How do you grip a protein surface where leucines, prolines and a tyrosine lie among charged side chains and exposed backbone? A binder has to cover the greasy parts without leaving polar groups stranded away from water. That was the problem for this nanobody (VHH) against a YlxR family protein from Corynebacterium.

Target sequence: MTQSNAAHTPQRMCIASRRLFPASELLRVVVDPADASRIIADPAAVLPGRGAWIQPSLAHYELACKRRSFARALRVSASVDTQPVRTYIASLGEPNGSPHSQCEQRDDTEGRFEH

Starting nanobody: DVQLVESGGGLVQPGGSLRLSCAASGRTSSTHLMGWFRQAPGKEREFIGAIIIADGYTYYALSEKGRFTISRDNSKNTLYLQMNSLRPEDTAVYYCAAVRWSRELNRWFTYWGQGTLVTVSS

The structures and binding effects here, however plausible, were all computed rather than measured. Numbering is sequential along each chain and follows no antibody scheme.

In the starting model, W108 in the nanobody's CDR3 lay against the target's S24, L27, P43, Y88 and L92 and hydrogen-bonded to the backbone of S24 and L26. In the same loop, W101 covered the target's E25, P56 and L92. CDR1 touched the target's P43 and L92, CDR2 reached its D32, I40, L47 and Y88, and framework residue F47 rested on its V46.

The first variant combined H32N in CDR1 with A54V in CDR2, and its predicted binding was superior to the start's. H32 had touched only the target's L92, whereas the asparagine also met Y88 and hydrogen-bonded to the backbone of S91. The valine settled against that same serine, which alanine had only grazed. In CDR3, R103 traded a hydrogen bond to the target's G93 backbone for a salt bridge with E94. A closer fit along the target helix probably helped, though neither swap could be credited alone. Both were kept.

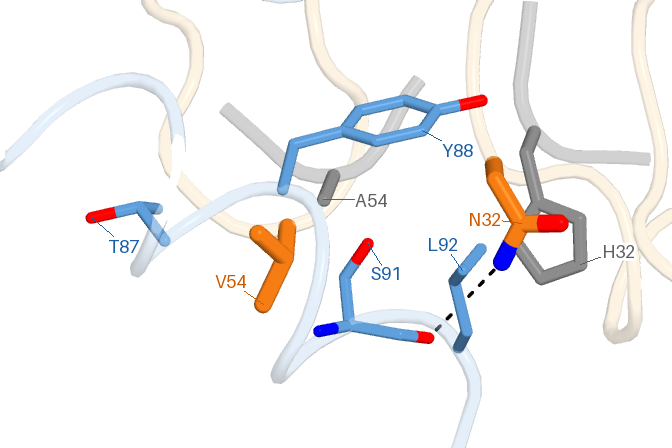
H32N and A54V beside target residues T87, Y88, S91 and L92, with old side chains in gray, new ones in orange and the target's residues in blue. These views use one predicted model apiece and draw its polar contacts as dashes; the text counts only contacts that most of the models share.

With V99I in CDR3, the nanobody was predicted to bind more tightly than the best design so far. The side chain's contact moved from the target's P43 to A44, while the binder's Y57 lost a hydrogen bond to the target's R38. Isoleucine keeps valine's branched, nonpolar character and adds a carbon, so the extra reach may have suited this target loop. I99 was carried forward.

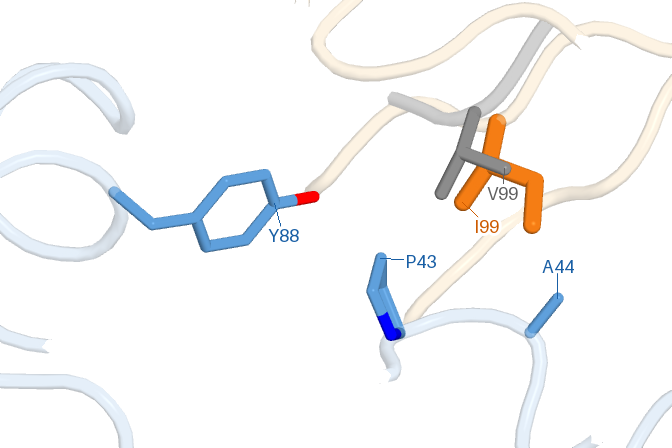
V99I with the target's P43, A44 and Y88.

A variant carrying L33T in CDR1, Y57W in CDR2 and N106G in CDR3 showed far better computed binding. Threonine preserved leucine's contact with the target's P43 and added a hydrogen bond to Y88, a sensible match for a spot where a nonpolar ring sits near a hydroxyl. Tryptophan stayed on the target's R38 and I40 but gave up tyrosine's contact and hydrogen bond with D32. Position 106 only brushed the target's S24 and E25 before and after, so any effect of glycine may have come through loop shape. The individual contributions were not separable here, and all three swaps went forward.

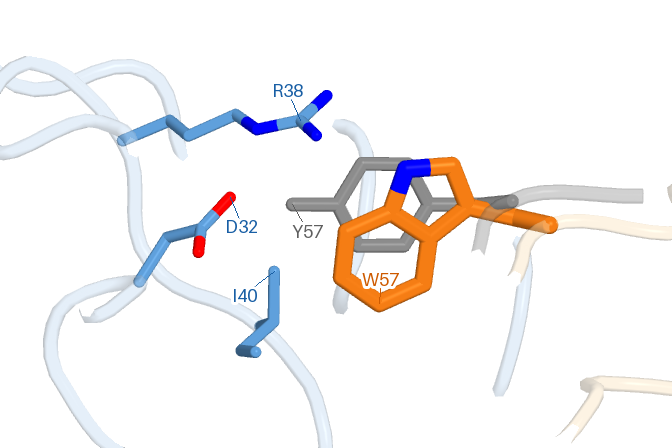
Y57W with the target's D32, R38 and I40.

Making T33I in CDR1 together with I52W and D55G in CDR2 greatly weakened predicted binding. Isoleucine still touched the target's P43 but had no hydroxyl to bond with Y88. W52 retained the old contact with the target's Y88, adding L47 and a hydrogen bond to the A41 backbone, while glycine lost aspartate's faint touch on T87. Elsewhere, the binder's Y59 gained the target's P33 and P48, but its N32 came off the target's L92. The lost hydrogen bond or a shift forced by the bulky indole may have outweighed the new contacts. The variant was dropped.

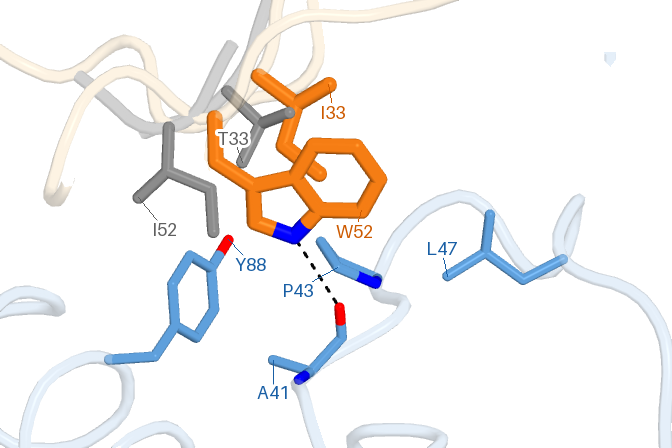
I52W and T33I among the target's A41, P43, L47 and Y88.

Modelled binding after I99K was far worse than that of the best design so far. Isoleucine had rested on the target's A44, but the lysine variant could not be placed reliably, leaving no new contacts to interpret. A reasonable guess is that a long, charged side chain was costly to bury against a nonpolar stretch of loop. I99 stayed.

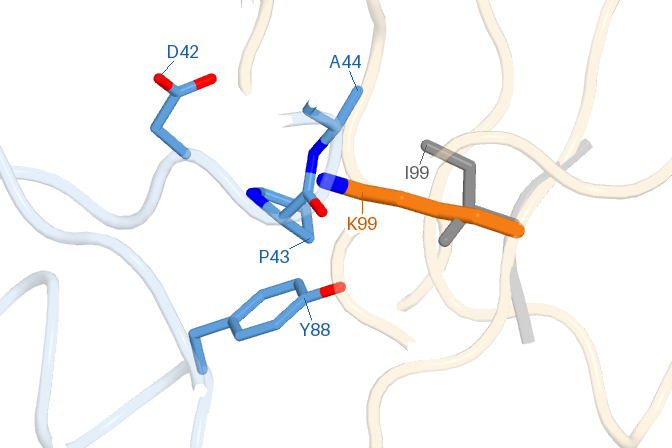
I99K laid onto the earlier design's pose, near the target's D42, P43, A44 and Y88.

The reversion W57Y was set against the best design so far and came out ahead in predicted binding. Tyrosine covered the target's R38 and I40 as tryptophan had, and recovered the contact and hydrogen bond with the target's D32. The phenol apparently served both halves of this patch, offering a ring to its hydrocarbon and a hydroxyl to its carboxylate. This also suggested that the earlier triple swap had owed its gain to L33T, N106G or both. Y57 was kept.

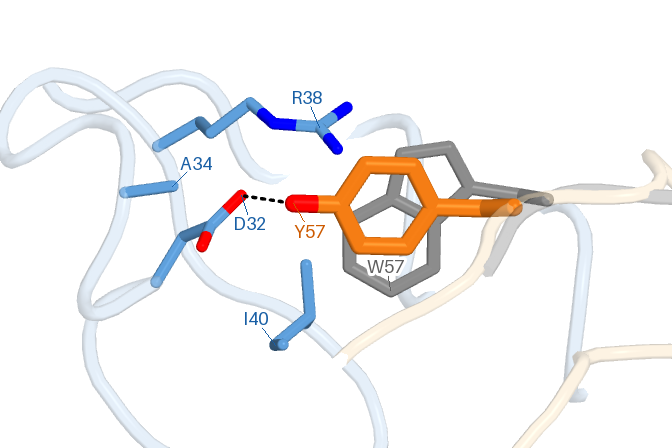
W57Y with the target's D32, A34, R38 and I40.

The CDR1 pair N32Y and T33F was predicted to bind far less tightly. Y32 retained asparagine's contacts with the target's Y88 and L92, and also touched S91 and bonded to its backbone. F33 spread across the target's P43 and A44 but lost the hydrogen bond to Y88. The binder's V54 slid from the target's T87 toward Y88, and its R107 gained a hydrogen bond to the target's S4. Two adjacent aromatic rings may have crowded the loop, or the threonine hydroxyl may have been missed. Neither swap was retained.

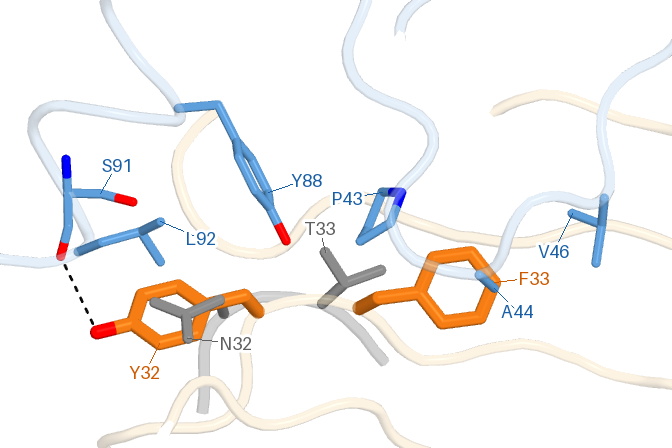
N32Y and T33F with the target's P43, A44, V46, Y88, S91 and L92.

The N32E variant showed poorer predicted binding and was set aside. Glutamate touched the target's Y88 and L92 just as asparagine had, so the contacts did not explain the drop. One possibility is the cost of stripping water from a carboxylate beside those largely nonpolar side chains.

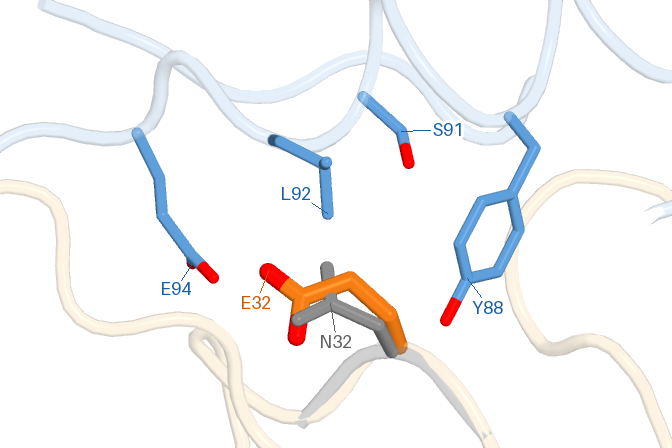
N32E, with the old binder laid onto the new pose, near the target's Y88, S91, L92 and E94.

Three CDR3 swaps, R103K, R107S and Y111M, together left computed binding about where it was. Lysine only skimmed the target's G93, where arginine had made firmer contact. S107 hydrogen-bonded to the target's S24 backbone, replacing a glancing approach to S24 and E25. Position 111 had no lasting contact either way, and the binder's I99 lost the target's A44. Small gains and losses may have cancelled, or none mattered much. The best design so far was unchanged.

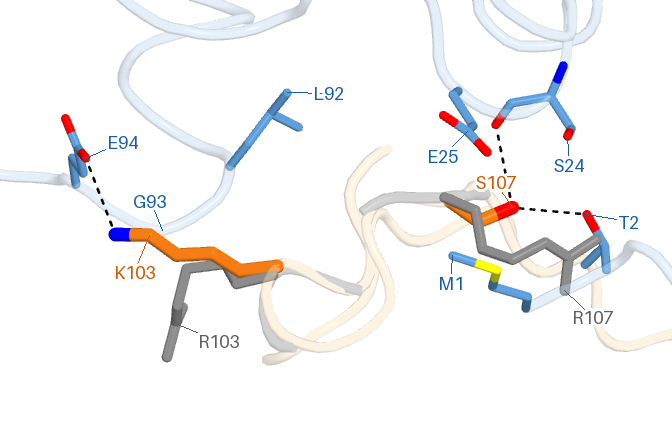
R103K and R107S with the target's M1, T2, S24, E25, L92, G93 and E94.

Predicted binding after T110Y, also in CDR3, was on par with the best design so far. Threonine had no steady partner, while tyrosine reached the backbone of the target's P43 with a hydrogen bond, and the binder's I99 picked up that proline too. An exposed hydrogen bond often just replaces one with water, which could be why it bought nothing. T110 remained.

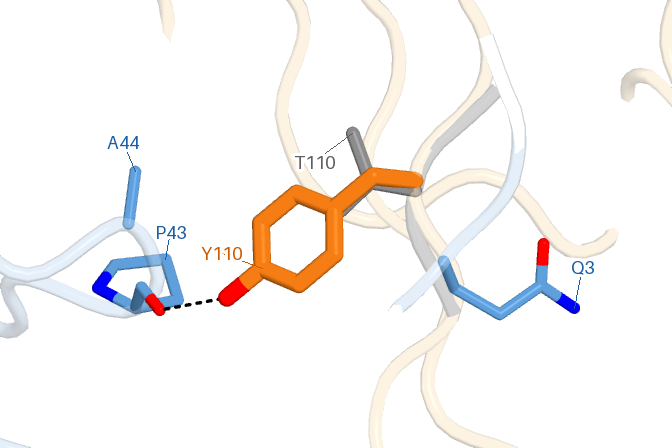
T110Y with the target's Q3, P43 and A44.

When V54L in CDR2 was paired with T110N, modelled binding was far inferior. Valine had sat against both T87 and S91 on the target helix, but leucine held only S91. Position 110 made no steady contact in either design. Leucine branches one carbon farther from the backbone than valine and might have fitted the helix less neatly, although this pair alone could not assign the blame. It was discarded.

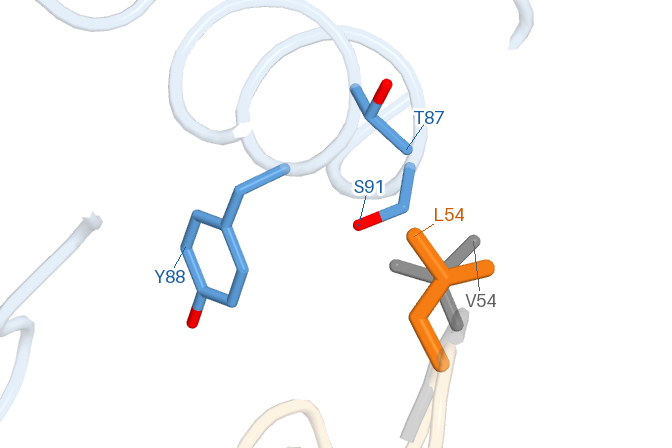
V54L beside the target's T87, Y88 and S91.

The variant with R103Q and Y111F was expected to bind about as tightly as the best design so far. Glutamine maintained the contact with the target's G93 and added L92, while phenylalanine, like the tyrosine before it, found no regular partner. The positive charge at binder position 103 therefore seemed dispensable, but the swaps offered no advantage and were not adopted.

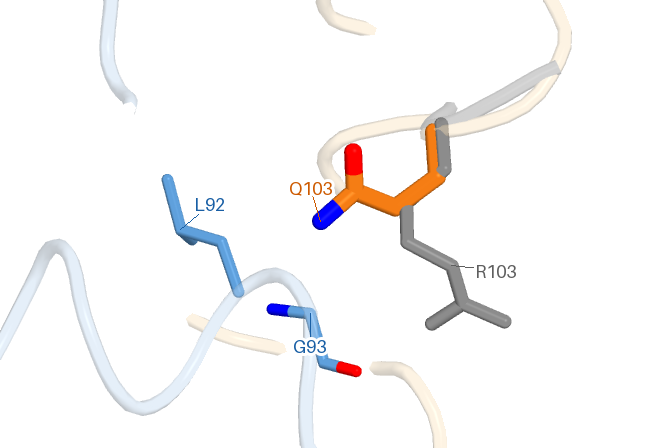
R103Q with the target's L92 and G93.

T110N on its own showed essentially unchanged predicted binding. The previously unengaged position made a hydrogen bond through its backbone to the target's T2, and the binder's W112 and I99 gained contacts with the target's T2 and P43, respectively. The swap was not kept, but its neutrality pointed to V54L as the likely cause of the earlier pair's large loss.

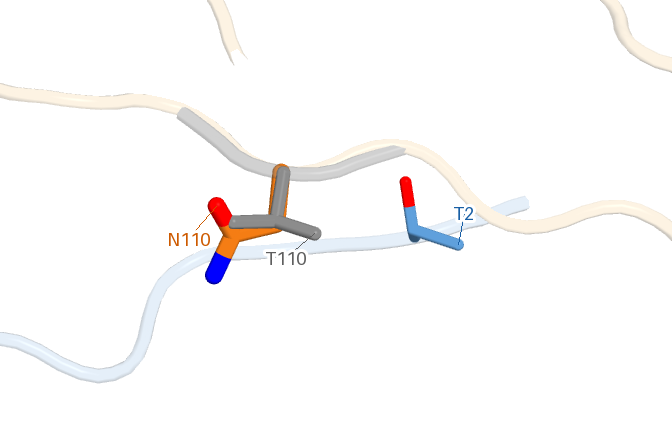
T110N, with the old binder laid onto the new pose, near the target's T2.

T110D left modelled binding much as it was. Where threonine had been free of the target, aspartate just grazed its M1, and the binder's I99 again gained the target's P43. With an aromatic ring, an amide and an acid all tolerated, position 110 appeared to lie on the wet rim of the interface. Threonine stayed.

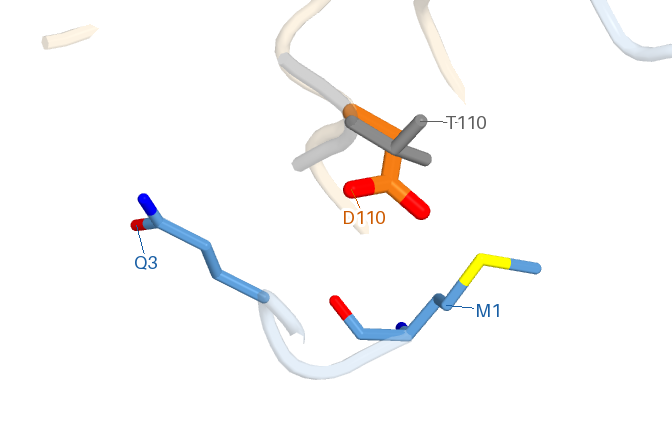
T110D with the target's M1 and Q3.

After I99R, W101F and R103F in CDR3, predicted binding was far worse. The original residues had covered the target's A44, its E25, P56 and L92, and its G93, respectively, but the variant gave no trustworthy bound arrangement to compare. The result echoed I99K and fitted the idea that position 99 disfavored a long, positive side chain, though either phenylalanine could have contributed. All three were rejected.

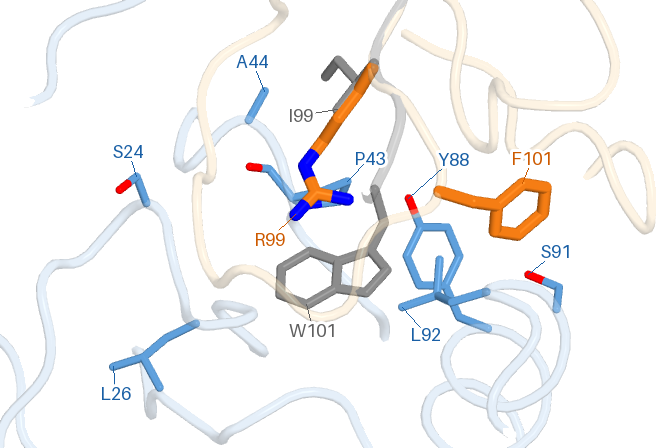
W101F and I99R laid onto the earlier design's pose, with the target's S24, L26, P43, A44, Y88, S91 and L92.

A variant combining N32L, Y57G and T110D fell far below the best design so far in computed binding and was dropped. Leucine did not maintain asparagine's contacts with the target's Y88 and L92, and glycine gave up everything tyrosine had done at the target's D32, R38 and I40. D110 merely brushed the target's T2 and Q3. The binder's Y59 also left the target's L47, although V54 and I99 gained the target's Y88 and P43. Since T110D alone had been neutral, the damage probably came from N32L, Y57G or both.

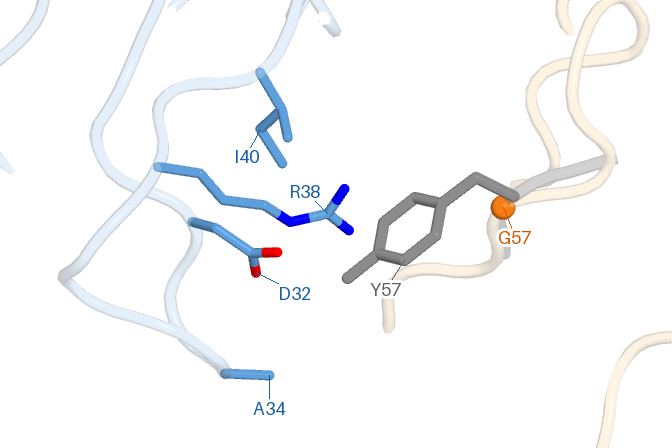
Y57G with the target's D32, A34, R38 and I40.

The W101H variant was predicted to bind less tightly. Histidine still met the target's P56 and L92 but no longer reached E25, and the binder's W108 lost its packing against the target's S24. The broad indole presumably spanned this patch, and perhaps supported its CDR3 neighbor, in a way the smaller, more polar ring could not. W101 was retained.

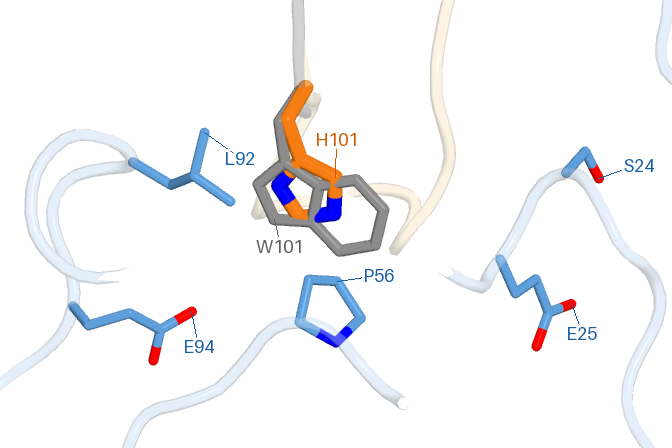
W101H with the target's S24, E25, P56, L92 and E94.

The best design overall was the one reached with the W57Y reversion. It differed from the start by H32N, L33T, A54V, V99I and N106G, had a confidently modelled interface, and was predicted to bind far better than the starting nanobody.

Final sequence: DVQLVESGGGLVQPGGSLRLSCAASGRTSSTNTMGWFRQAPGKEREFIGAIIIVDGYTYYALSEKGRFTISRDNSKNTLYLQMNSLRPEDTAVYYCAAIRWSRELGRWFTYWGQGTLVTVSS

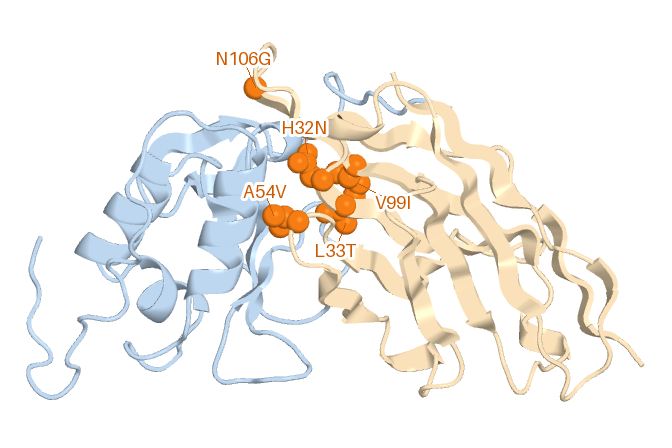
The whole final complex, with the target in pale blue, the binder in pale orange and the side chains that differ from the start as orange spheres.

For this target, the predictions favored a binder that covered its P43, Y88 and L92 with large rings from CDR3 and compact side chains from CDR1 and CDR2. On the binder, W108 sat at the center, though it was never varied, and tryptophan beat histidine at 101. The preferred CDR1 had a neutral asparagine at 32 and a threonine at 33 that could bond to the target's Y88. Valine at 54 suited the target helix, isoleucine at 99 suited the loop around the target's A44, and tyrosine at 57 supplied both a ring and a partner for the target's D32. G106 came along without ever being tested alone.

The predictions argued against a long, positive side chain at binder position 99, glutamate at 32 and probably leucine at 54. They also disfavored the combinations that put bulky rings at 32, 33 or 52, removed the hydroxyl at 33, or stripped the side chain from 57. Positions 107, 110 and 111 accepted the swaps tried with no sign of benefit, as did 103 with lysine or glutamine, so the models rewarded a well-matched core more than extra contacts at the edge.